The binder, a nanobody, covered a patch on a DUF4123 domain-containing protein from Archangiaceae. This surface ran from strands bearing valine, leucine and phenylalanine, across a partly hydrophobic helix, to a threonine-containing loop and the polar start of the next helix. Every structure and binding outcome here came from a predictive model, and none was measured.

Target sequence: MPPSHVEKILQCVWPPPKARNLLDVYVLLDSARDESIIPTLQDTDLEVDCLFSGVMPAELSRAAPYLVRLRRSSPFTPWLAEHSWSKSWGVYLQATGDREAVRKHLQSLLLVRTEQGKELFFRYYDPRVLRVYLPTCTAQEVQQMFGPVRSFFAEGEDGASLVQYAMRAAAQQLSPLEVTVHPVA

Starting nanobody: QVQLVESGGGLVQAGGSLRLSCAASGFTYDVWRMEWYRQAPGKEREGVALAAPAGHGTRYADSVKGRFTISRDNAKNTVYLQMNSLKPEDTAVYYCNVLPMDEENLLHKYWGQGTQVTVSA

Predicted starting complex, target first:
């Protein structure tokens, strides 16, 4: 039986019943965060995608971000919520239905090019990075970041909340972003 | 080590202008982001202006739109806030912060010490 904080996390990341036909729930996991992640992903019946573009050396897959399409009924789902909490394993997201479009979008965000032509990995799938970056986005950057994603969810700094980030429809505020703090502990 | 030094604050009469500078050192990335915040006595810190990397735009609080302009010089790691048509309600300590994207792929928010702006009636 999962702990009550696990149930609160899962209640947050799944949309209300009216919206469940329109949105899928994913987690984007940093496989470098824990040795158990990749073996557990290999044993699951869930849809799993490695986000490194096309051809990757085998060594790099051990540190890759993995996109997992979650099902509420899978035993992986409560296991993930329980074991990942406050360990910066990744972020949850709600996105519109085409998994291949979601995967391609999320892949496109991984590299940032400097003015000198150097490419940097953008680790937006790290909750420590995401909760600092999203509040500073311009309206243009929010649109580019979200694409088919309707919400990103990251554990809060306090170890007791899950923070939800969604696009605002109106652009009159300083931030084009709606931020909701969900207590879960 | 990242350091931020704000300058350009002072006392000015209403309707006047000031130009704030924030010189940043300890990083070389041109994909960094810059914000100006302010905090008046007894009030919460509020965002004033933001400059995203080139081509990604700027953002302003409604209370300063049309009067304040943020600009950046990536070669000098310096950001400016031009403040025109100043009003007494603009009186505050102004802080810059910068958010460099380093090679470790972690964003760290760095704050300066602040510079006082006082606008007299």
């Amino acid at each position: 039986m999962p702990p009550s904080h696990v149930e609160k996390i899962l209640q947050c990341v799944w949309p209300p019943p009216k919206a469940r036909n329109l949105l899928d729930v994913y987690v984007l996991l940093d496989s470098a965060r824990d040795e158990s992640i990749i073996p557990t992903l290999q044993d699951t019946d869930l849809e799993v995608d490695c986000l490194f573009s096309g051809v990757m050396p085998a060594e790099l897959s051990r540190a890759a971000p993995y996109l997992v399409r979650l099902r509420r009924s899978s035993p992986f789902t409560p296991w993930l919520a329980e074991h990942s909490w406050s360990k910066s394993w990744g972020v949850y997201l709600q996105a519109t239905g085409d998994r291949e479009a979601v995967r391609k979008h999320l892949q496109s965000l991984l590299l940032v090019r400097t003015e000198q032509g150097k490419e940097l990995f953008f680790r937006y799938y790290d909750p420590r990075v995401l909760r600092v970056y999203l509040p500073t986005c311009t309206a243009q950057e929010v649109q580019q970041m979200f694409g088919p994603v309707r919400s990103f969810f990251a554990e809060g700094e306090d170890g007791a909340s899950l923070v939800q980030y969604a696009m605002r429809a109106a652009a009159q505020q300083l931030s084009p972003l709606e931020v909701t703090v969900h207590p879960v502990a | 080590q990242v350091q931020l030094v704000e300058s350009g604050g002072g006392l000015v009469q209403a309707g006047g202008s000031l130009r704030l500078s924030c010189a940043a050192s300890g990083f070389t990335y041109d994909v960094w982001r810059m914000e100006w915040y302010r905090q008046a006595p007894g009030k919460e810190r509020e965002g004033v202006a933001l400059a995203a990397p080139a081509g990604h735009g700027t953002r302003y609080a409604d209370s300063v739109k049309g009067r304040f302009t943020i600009s950046r010089d990536n070669a000098k790691n310096t950001v400016y806030l031009q403040m025109n048509s100043l009003k007494p309600e603009d009186t505050a300590v102004y802080y810059c912060n910068v958010l460099p994207m380093d090679e470790e792929n972690l964003l760290h928010k760095y704050w300066g010490q602040g510079t006082q702006v006082t606008v007299s009636a």

Residues are numbered sequentially along each chain, without an antibody numbering scheme. At the start, the binder's CDR1 lay against target V112, T114 and L120, and its R33 formed a salt bridge with target E141. CDR2 hydrogen-bonded along the target stretch from P135 to E141, while CDR3 covered target F122, V129, V132 and Y133. Each variant was built on the current lead, initially this design, and compared with it.

## Variant 1

V31->Y + G55->W + E103->W ranked far lower than the starting design. In CDR1, V31 had packed against target V112 and T114. G55 in CDR2 had made a backbone hydrogen bond to target Q140, and E103 in CDR3 had only grazed target L120. The model could not place the variant reliably. The added aromatic bulk may not have fitted, but no single substitution could be blamed.

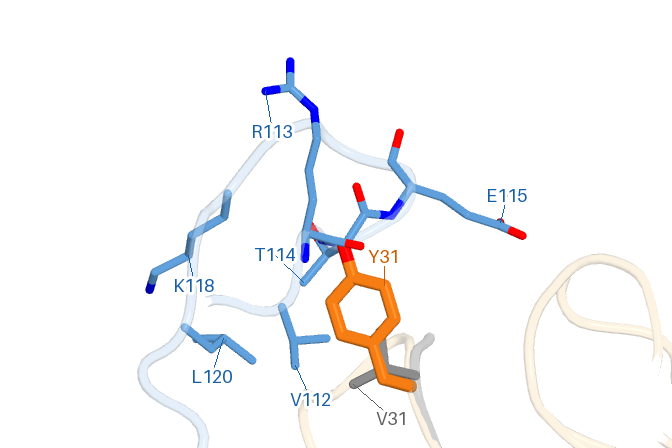
V31->Y overlaid on the earlier pose near target V112, T114 and L120, with the old side chain gray, the new one orange and target residues blue. Only one of the repeated predictions is pictured each time, with dashes for its possible hydrogen bonds; the description keeps to bonds found in a majority of the models.

## Variant 2

P100->S was predicted to strengthen binding and became the current lead. Neither residue at this CDR3 position made steady contact with the target. Elsewhere, binder W32 gained packing against target F122 and Y133, and M101 against target L120, while some contacts with target T114 and T136 were lost. Removing proline's backbone constraint may have let the loops settle differently.

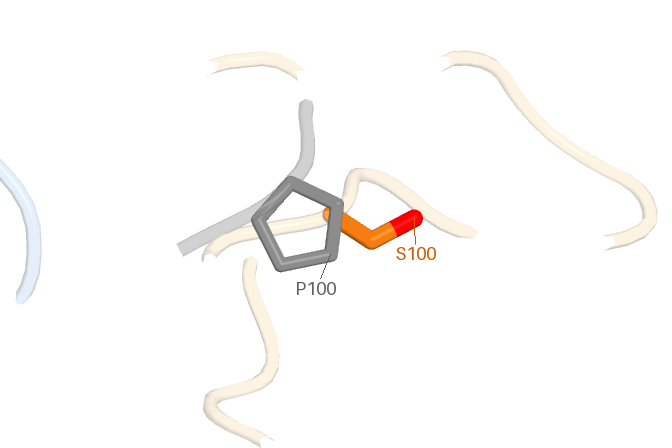
P100->S, with no target residue near enough to be drawn.

## Variant 3

L106->V scored far below the current lead. This CDR3 leucine had rested against target R128, whereas valine made no steady contact, and binder E104 lost its backbone hydrogen bond to target R123. The shorter side chain probably could not reach the arginine, loosening this part of the loop.

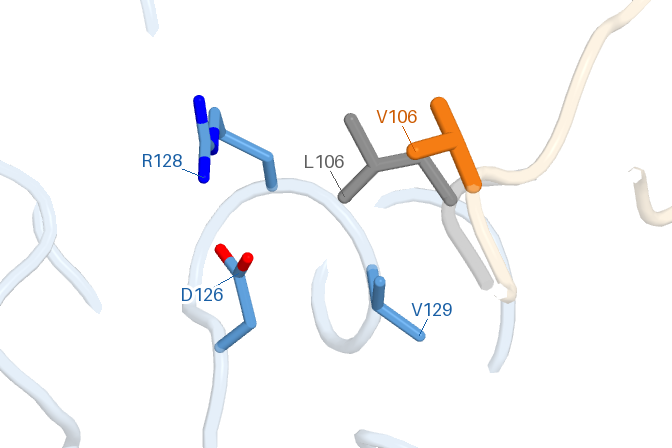
L106->V beside target D126, R128 and V129.

## Variant 4

L99->I + N105->G, both in CDR3, ranked higher and was carried forward. I99 kept leucine's contact with target V132 and added T136. G105 gave up asparagine's packing on target R123 and only brushed the surface. Binder R33 regained a hydrogen bond to target T136, and K109 reached target V132. Better packing or a more flexible loop could have helped, but the substitutions were not separated.

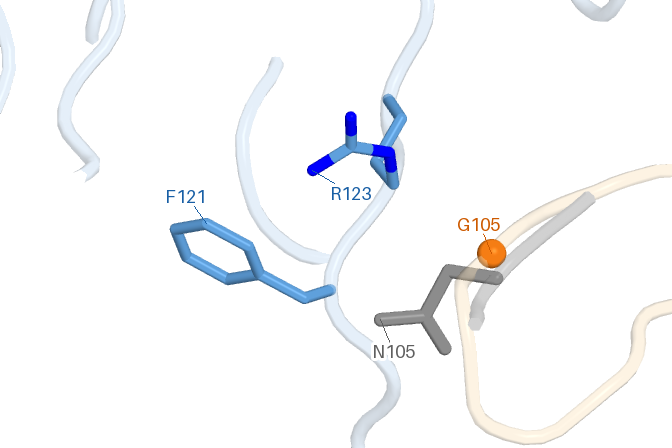
N105->G near target F121 and R123.

## Variant 5

A49->M + P53->D + L106->G was much less likely to bind, by the model, and yielded no dependable pose. Framework A49 had no steady target contact, and P53 in CDR2 had lightly touched target E115 and E141. An aspartate there might have been repelled by those glutamates, while glycine removed the side chain that had packed on target R128.

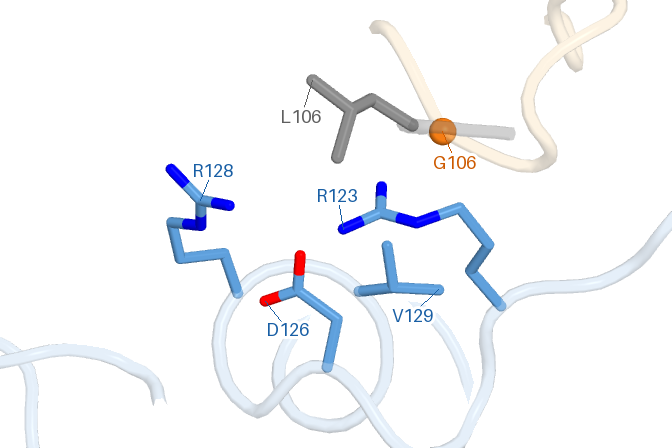
L106->G near target R123, D126, R128 and V129.

## Variant 6

A51->I + A54->I + M101->Q scored far above the current lead and replaced it. Position 51 in CDR2 stayed off the target. Position 54 exchanged a backbone hydrogen bond to target E115 for packing on T114 and L120. In CDR3, Q101 traded methionine's packing on target L120 and F122 for a hydrogen bond to the F121 backbone.

Binder D30 left target T114 to form a salt bridge with K118 and pack on L120. W32 added target V112, and G55 lost its bond to target Q140. The strands seemed to suit a hydrophobic cover with a polar partner for their backbone, although the credit belonged to the whole set.

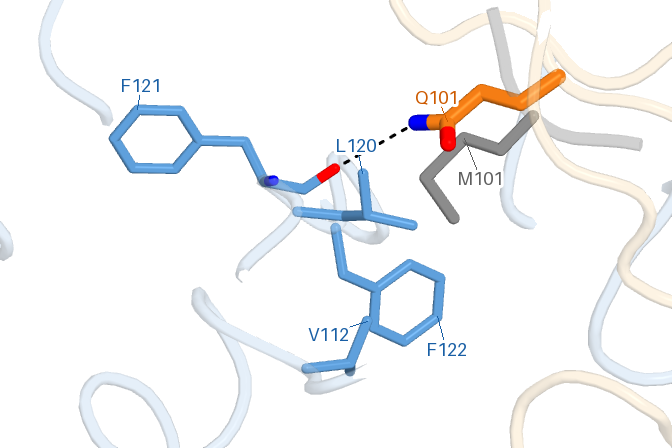
M101->Q with target V112, L120, F121 and F122.

## Variant 7

L107->Y was predicted to weaken binding sharply. Tyrosine kept this CDR3 leucine's contacts with target V129, V132 and Y133 and added F122. However, binder D30 lost target K118 and L120, and I54 moved from target T114 toward E115. The larger ring may have nudged the binder out of position, so extra local contact came at a cost elsewhere.

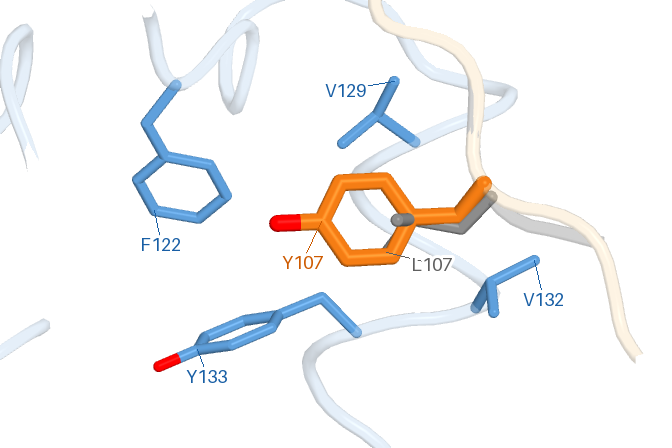
L107->Y among target F122, V129, V132 and Y133.

## Variant 8

A52->G + I54->E + I99->L ranked far lower. Position 52 in CDR2 grazed target E141 both before and after. E54 gave up packing on target T114 and L120 and lay against E115, making a backbone hydrogen bond but bringing like charges together. L99 held only a faint contact with target V132 and T136, and binder H56 rearranged its contacts. Charge repulsion and lost hydrophobic packing were plausible contributors.

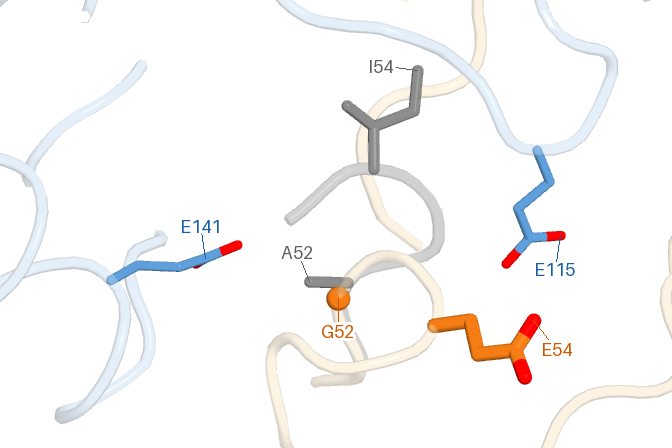
I54->E and A52->G near target E115 and E141, with the old binder overlaid on the new pose.

## Variant 9

With I99->L + Q101->E + L106->R, the design scored far below the current lead, and its placement was uncertain. These CDR3 positions had contacted target V132, F121 and R128, respectively. Glutamate lacks glutamine's side-chain hydrogen-bond donor, and arginine would put a positive charge beside target R128. Either could have contributed.

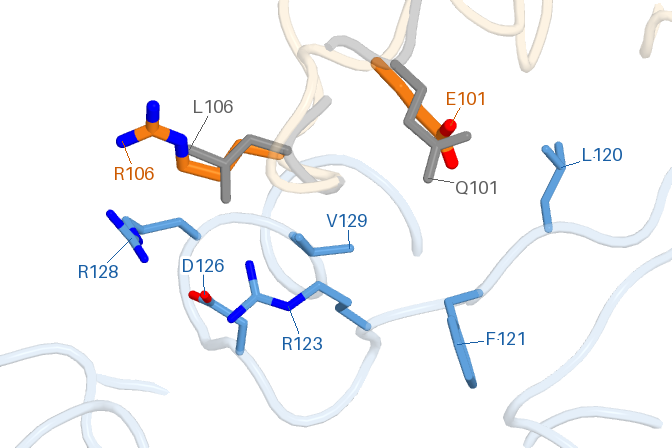
Q101->E and L106->R overlaid on the earlier pose near target F121, R123 and R128.

## Variant 10

By the model, D30->Q + L50->Y + G55->Y was far less likely to bind. Q30 kept target L120 but lost the salt bridge to K118. In CDR2, position 50 shifted from target T136 to T138. Y55 packed on target Y133 and E141 and hydrogen-bonded to Y133, where glycine had hardly touched the surface. Binder H56 lost its backbone bonds to target T138 and E141, suggesting that the new rings displaced the loop.

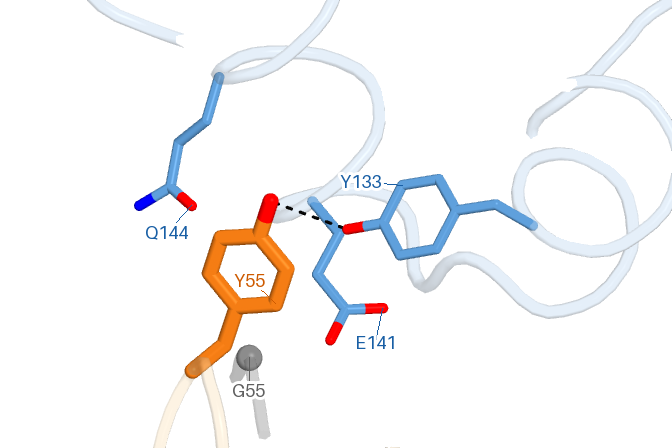
G55->Y beside target Y133, E141 and Q144.

## Variant 11

D30->F + G47->N + E104->G scored about level with the current lead, which was retained. F30 replaced the salt bridge with packing across target T114, K118 and L120. Framework position 47 stayed out of contact, and G104 lost the backbone hydrogen bond to target R123. Neither polar interaction appeared indispensable, though the new packing may have offset their loss.

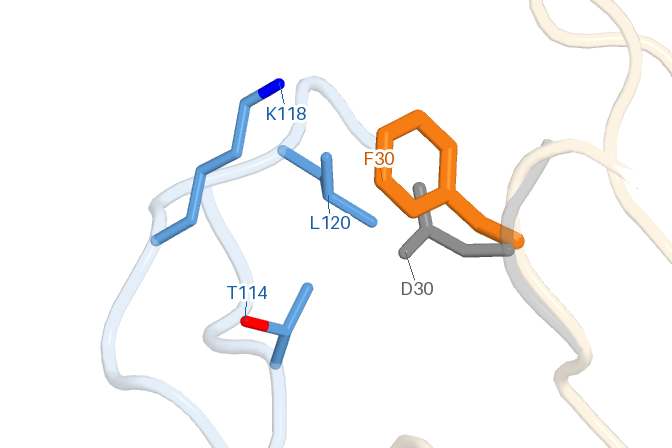
D30->F against target T114, K118 and L120.

## Variant 12

I51->L + A52->G + Q101->M was predicted to weaken binding greatly. Neither new CDR2 residue made steady target contact. M101 packed on target L120 but could not supply glutamine's hydrogen bond to F121. Binder I54 also lost target T114, and H56 lost contacts with target Q140 and E141. The missing bond, a reshaped CDR2 or both could have been responsible.

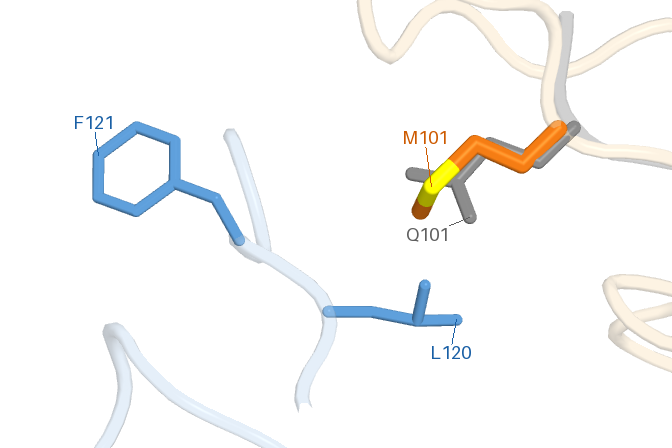
Q101->M beside target L120 and F121.

## Variant 13

L50->F + I99->V ranked well beneath the current lead, a large drop. F50 kept target T136 and added T138, while the smaller V99 scarcely reached target V132. Binder H56 lost its backbone bond to target T138, and R59 its packing on T136. Crowding at position 50 and underfilling at 99 were both possible causes.

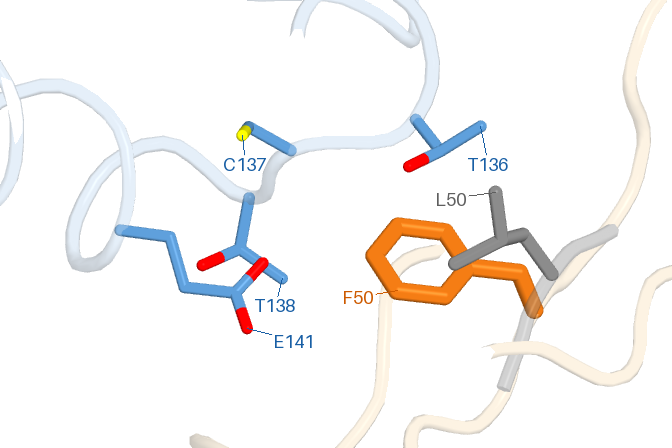
L50->F near target T136, C137, T138 and E141.

## Variant 14

L50->Y alone scored far below the current lead. Tyrosine left target T136, packed on T138 and hydrogen-bonded to E141. Binder R33 lost its bond to the target T136 backbone, and H56 lost its T138 bond and Q140 packing. The ring probably disturbed this network more than its own new bond could repay, which may also help explain variants 10 and 13.

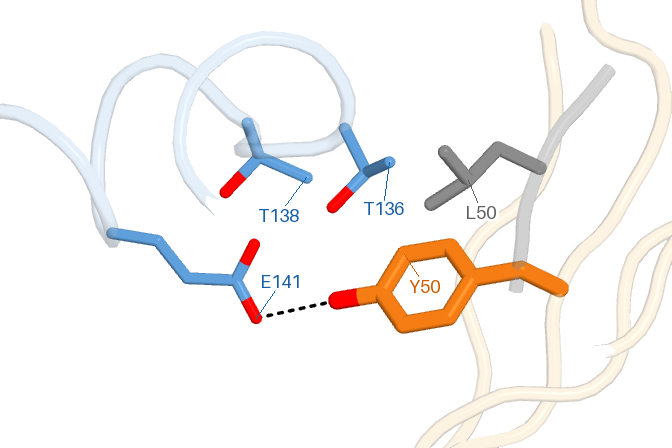
L50->Y near target T136, T138 and E141.

## Variant 15

The model rated I54->E + I99->L + Q101->M much less likely to bind. E54 again left target T114 and L120 to sit near the like-charged E115. L99 kept target V132, and M101 swapped the bond to target F121 for packing on L120 and F122. The pose shifted, with binder D30, W32 and H56 each losing packing. Repulsion and the missing hydrogen bond may both have mattered.

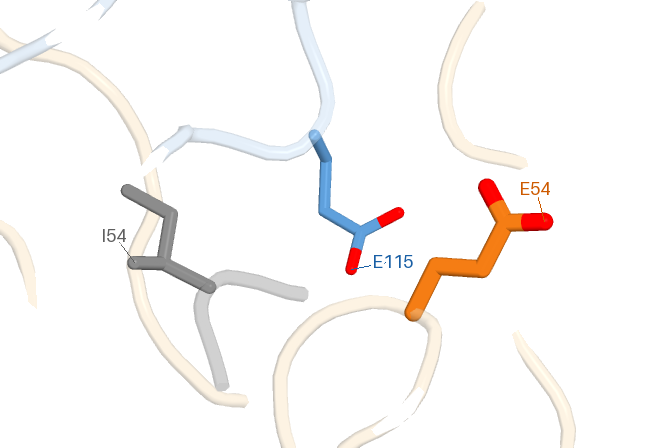
I54->E near target E115, with the old binder overlaid on the new pose.

## Variant 16

I99->M + L107->T ranked far lower, with no trustworthy pose. The replaced residues had both packed on target V132, and L107 also on V129 and Y133. Threonine, being shorter and more polar, was probably a poor match for this hydrophobic helix face. Methionine's share in the result was unknown.

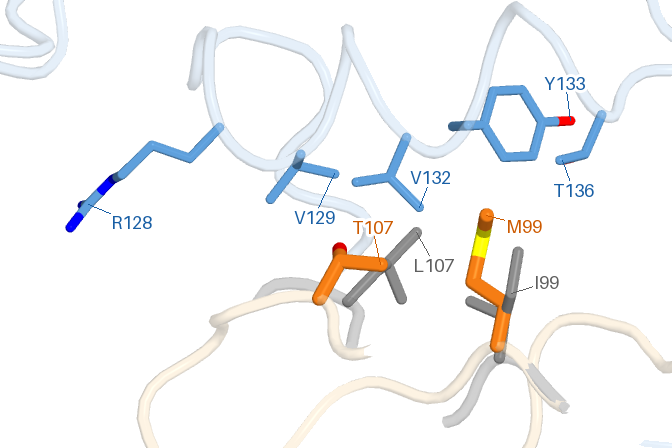
L107->T and I99->M overlaid on the earlier pose near target V129, V132, Y133 and T136.

## Variant 17

L107->V was predicted to weaken binding severely, and the model found no convincing placement. Valine is hydrophobic like leucine, but shorter and branched nearer the backbone. Taken with the tyrosine result, this suggested that the site formed by target V129, V132 and Y133 selected for size and shape as well as hydrophobicity.

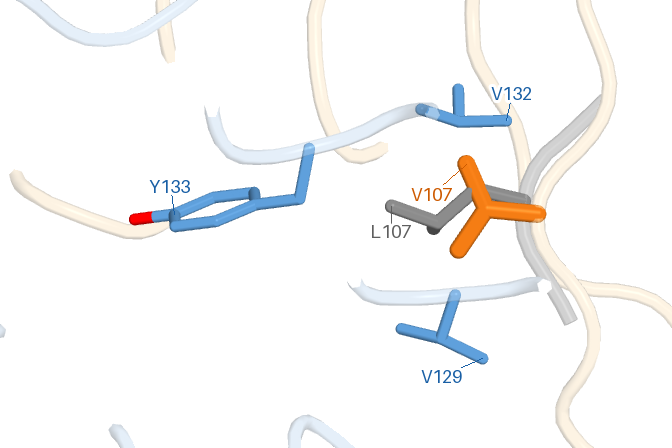
L107->V by target V129, V132 and Y133.

## Variant 18

L50->Q + L107->P scored far below the current lead and could not be positioned with confidence. It removed the leucines that had packed on target T136 and on the V129, V132 and Y133 patch. Glutamine added polarity and proline restricted the CDR3 backbone, but their effects could not be told apart.

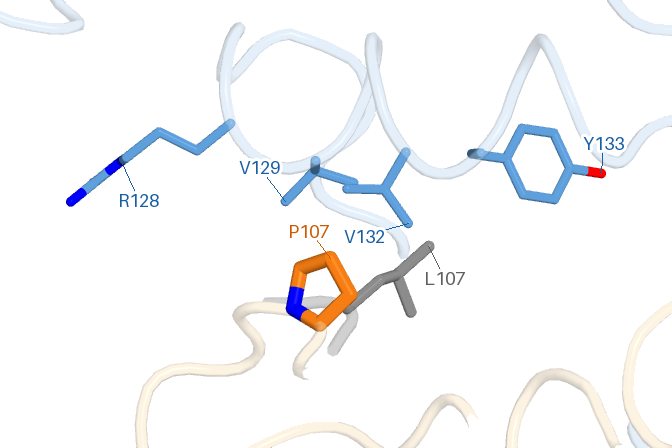
L107->P near target R128, V129, V132 and Y133.

## The resulting design

Variant 6 was the best design overall. It ranked far higher than the start, had a confidently predicted interface, and carried A51->I + A54->I + L99->I + P100->S + M101->Q + N105->G.

Final sequence: QVQLVESGGGLVQAGGSLRLSCAASGFTYDVWRMEWYRQAPGKEREGVALIAPIGHGTRYADSVKGRFTISRDNAKNTVYLQMNSLKPEDTAVYYCNVISQDEEGLLHKYWGQGTQVTVSA

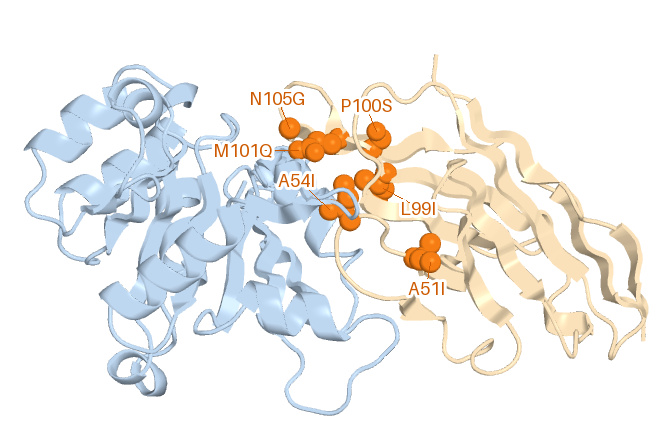
The final complex, with the target pale blue, the binder pale orange and side chains that differ from the start as orange spheres.

## What the target wanted

On the target's helix, the predictions favored medium-sized aliphatic side chains: binder L107 on V129, V132 and Y133, L106 on R128, and I99 on V132. The evidence was clearest for the leucines, where single substitutions caused large drops.

Around the strands, they favored hydrophobic cover from binder W32 on target V112, F122 and Y133 and from I54 on target T114 and L120, with Q101 hydrogen-bonding to the target F121 backbone. Positions 54, 99 and 101 were only changed in combinations, so those preferences were less certain. Position 30 accepted aspartate or, alongside other changes, phenylalanine. Serine outranked proline at position 100 without steady target contact.

From target P135 to E141, the favored design kept a hydrogen-bond network from binder R33, H56 and R59, with L50 packed on target T136. Salt bridges joined binder R33 to target E141 and framework R72 to target E115. The predictions argued against aromatic rings at 50, shorter side chains at 106 and either enlarging or trimming L107, and more tentatively against acidic residues facing target E115.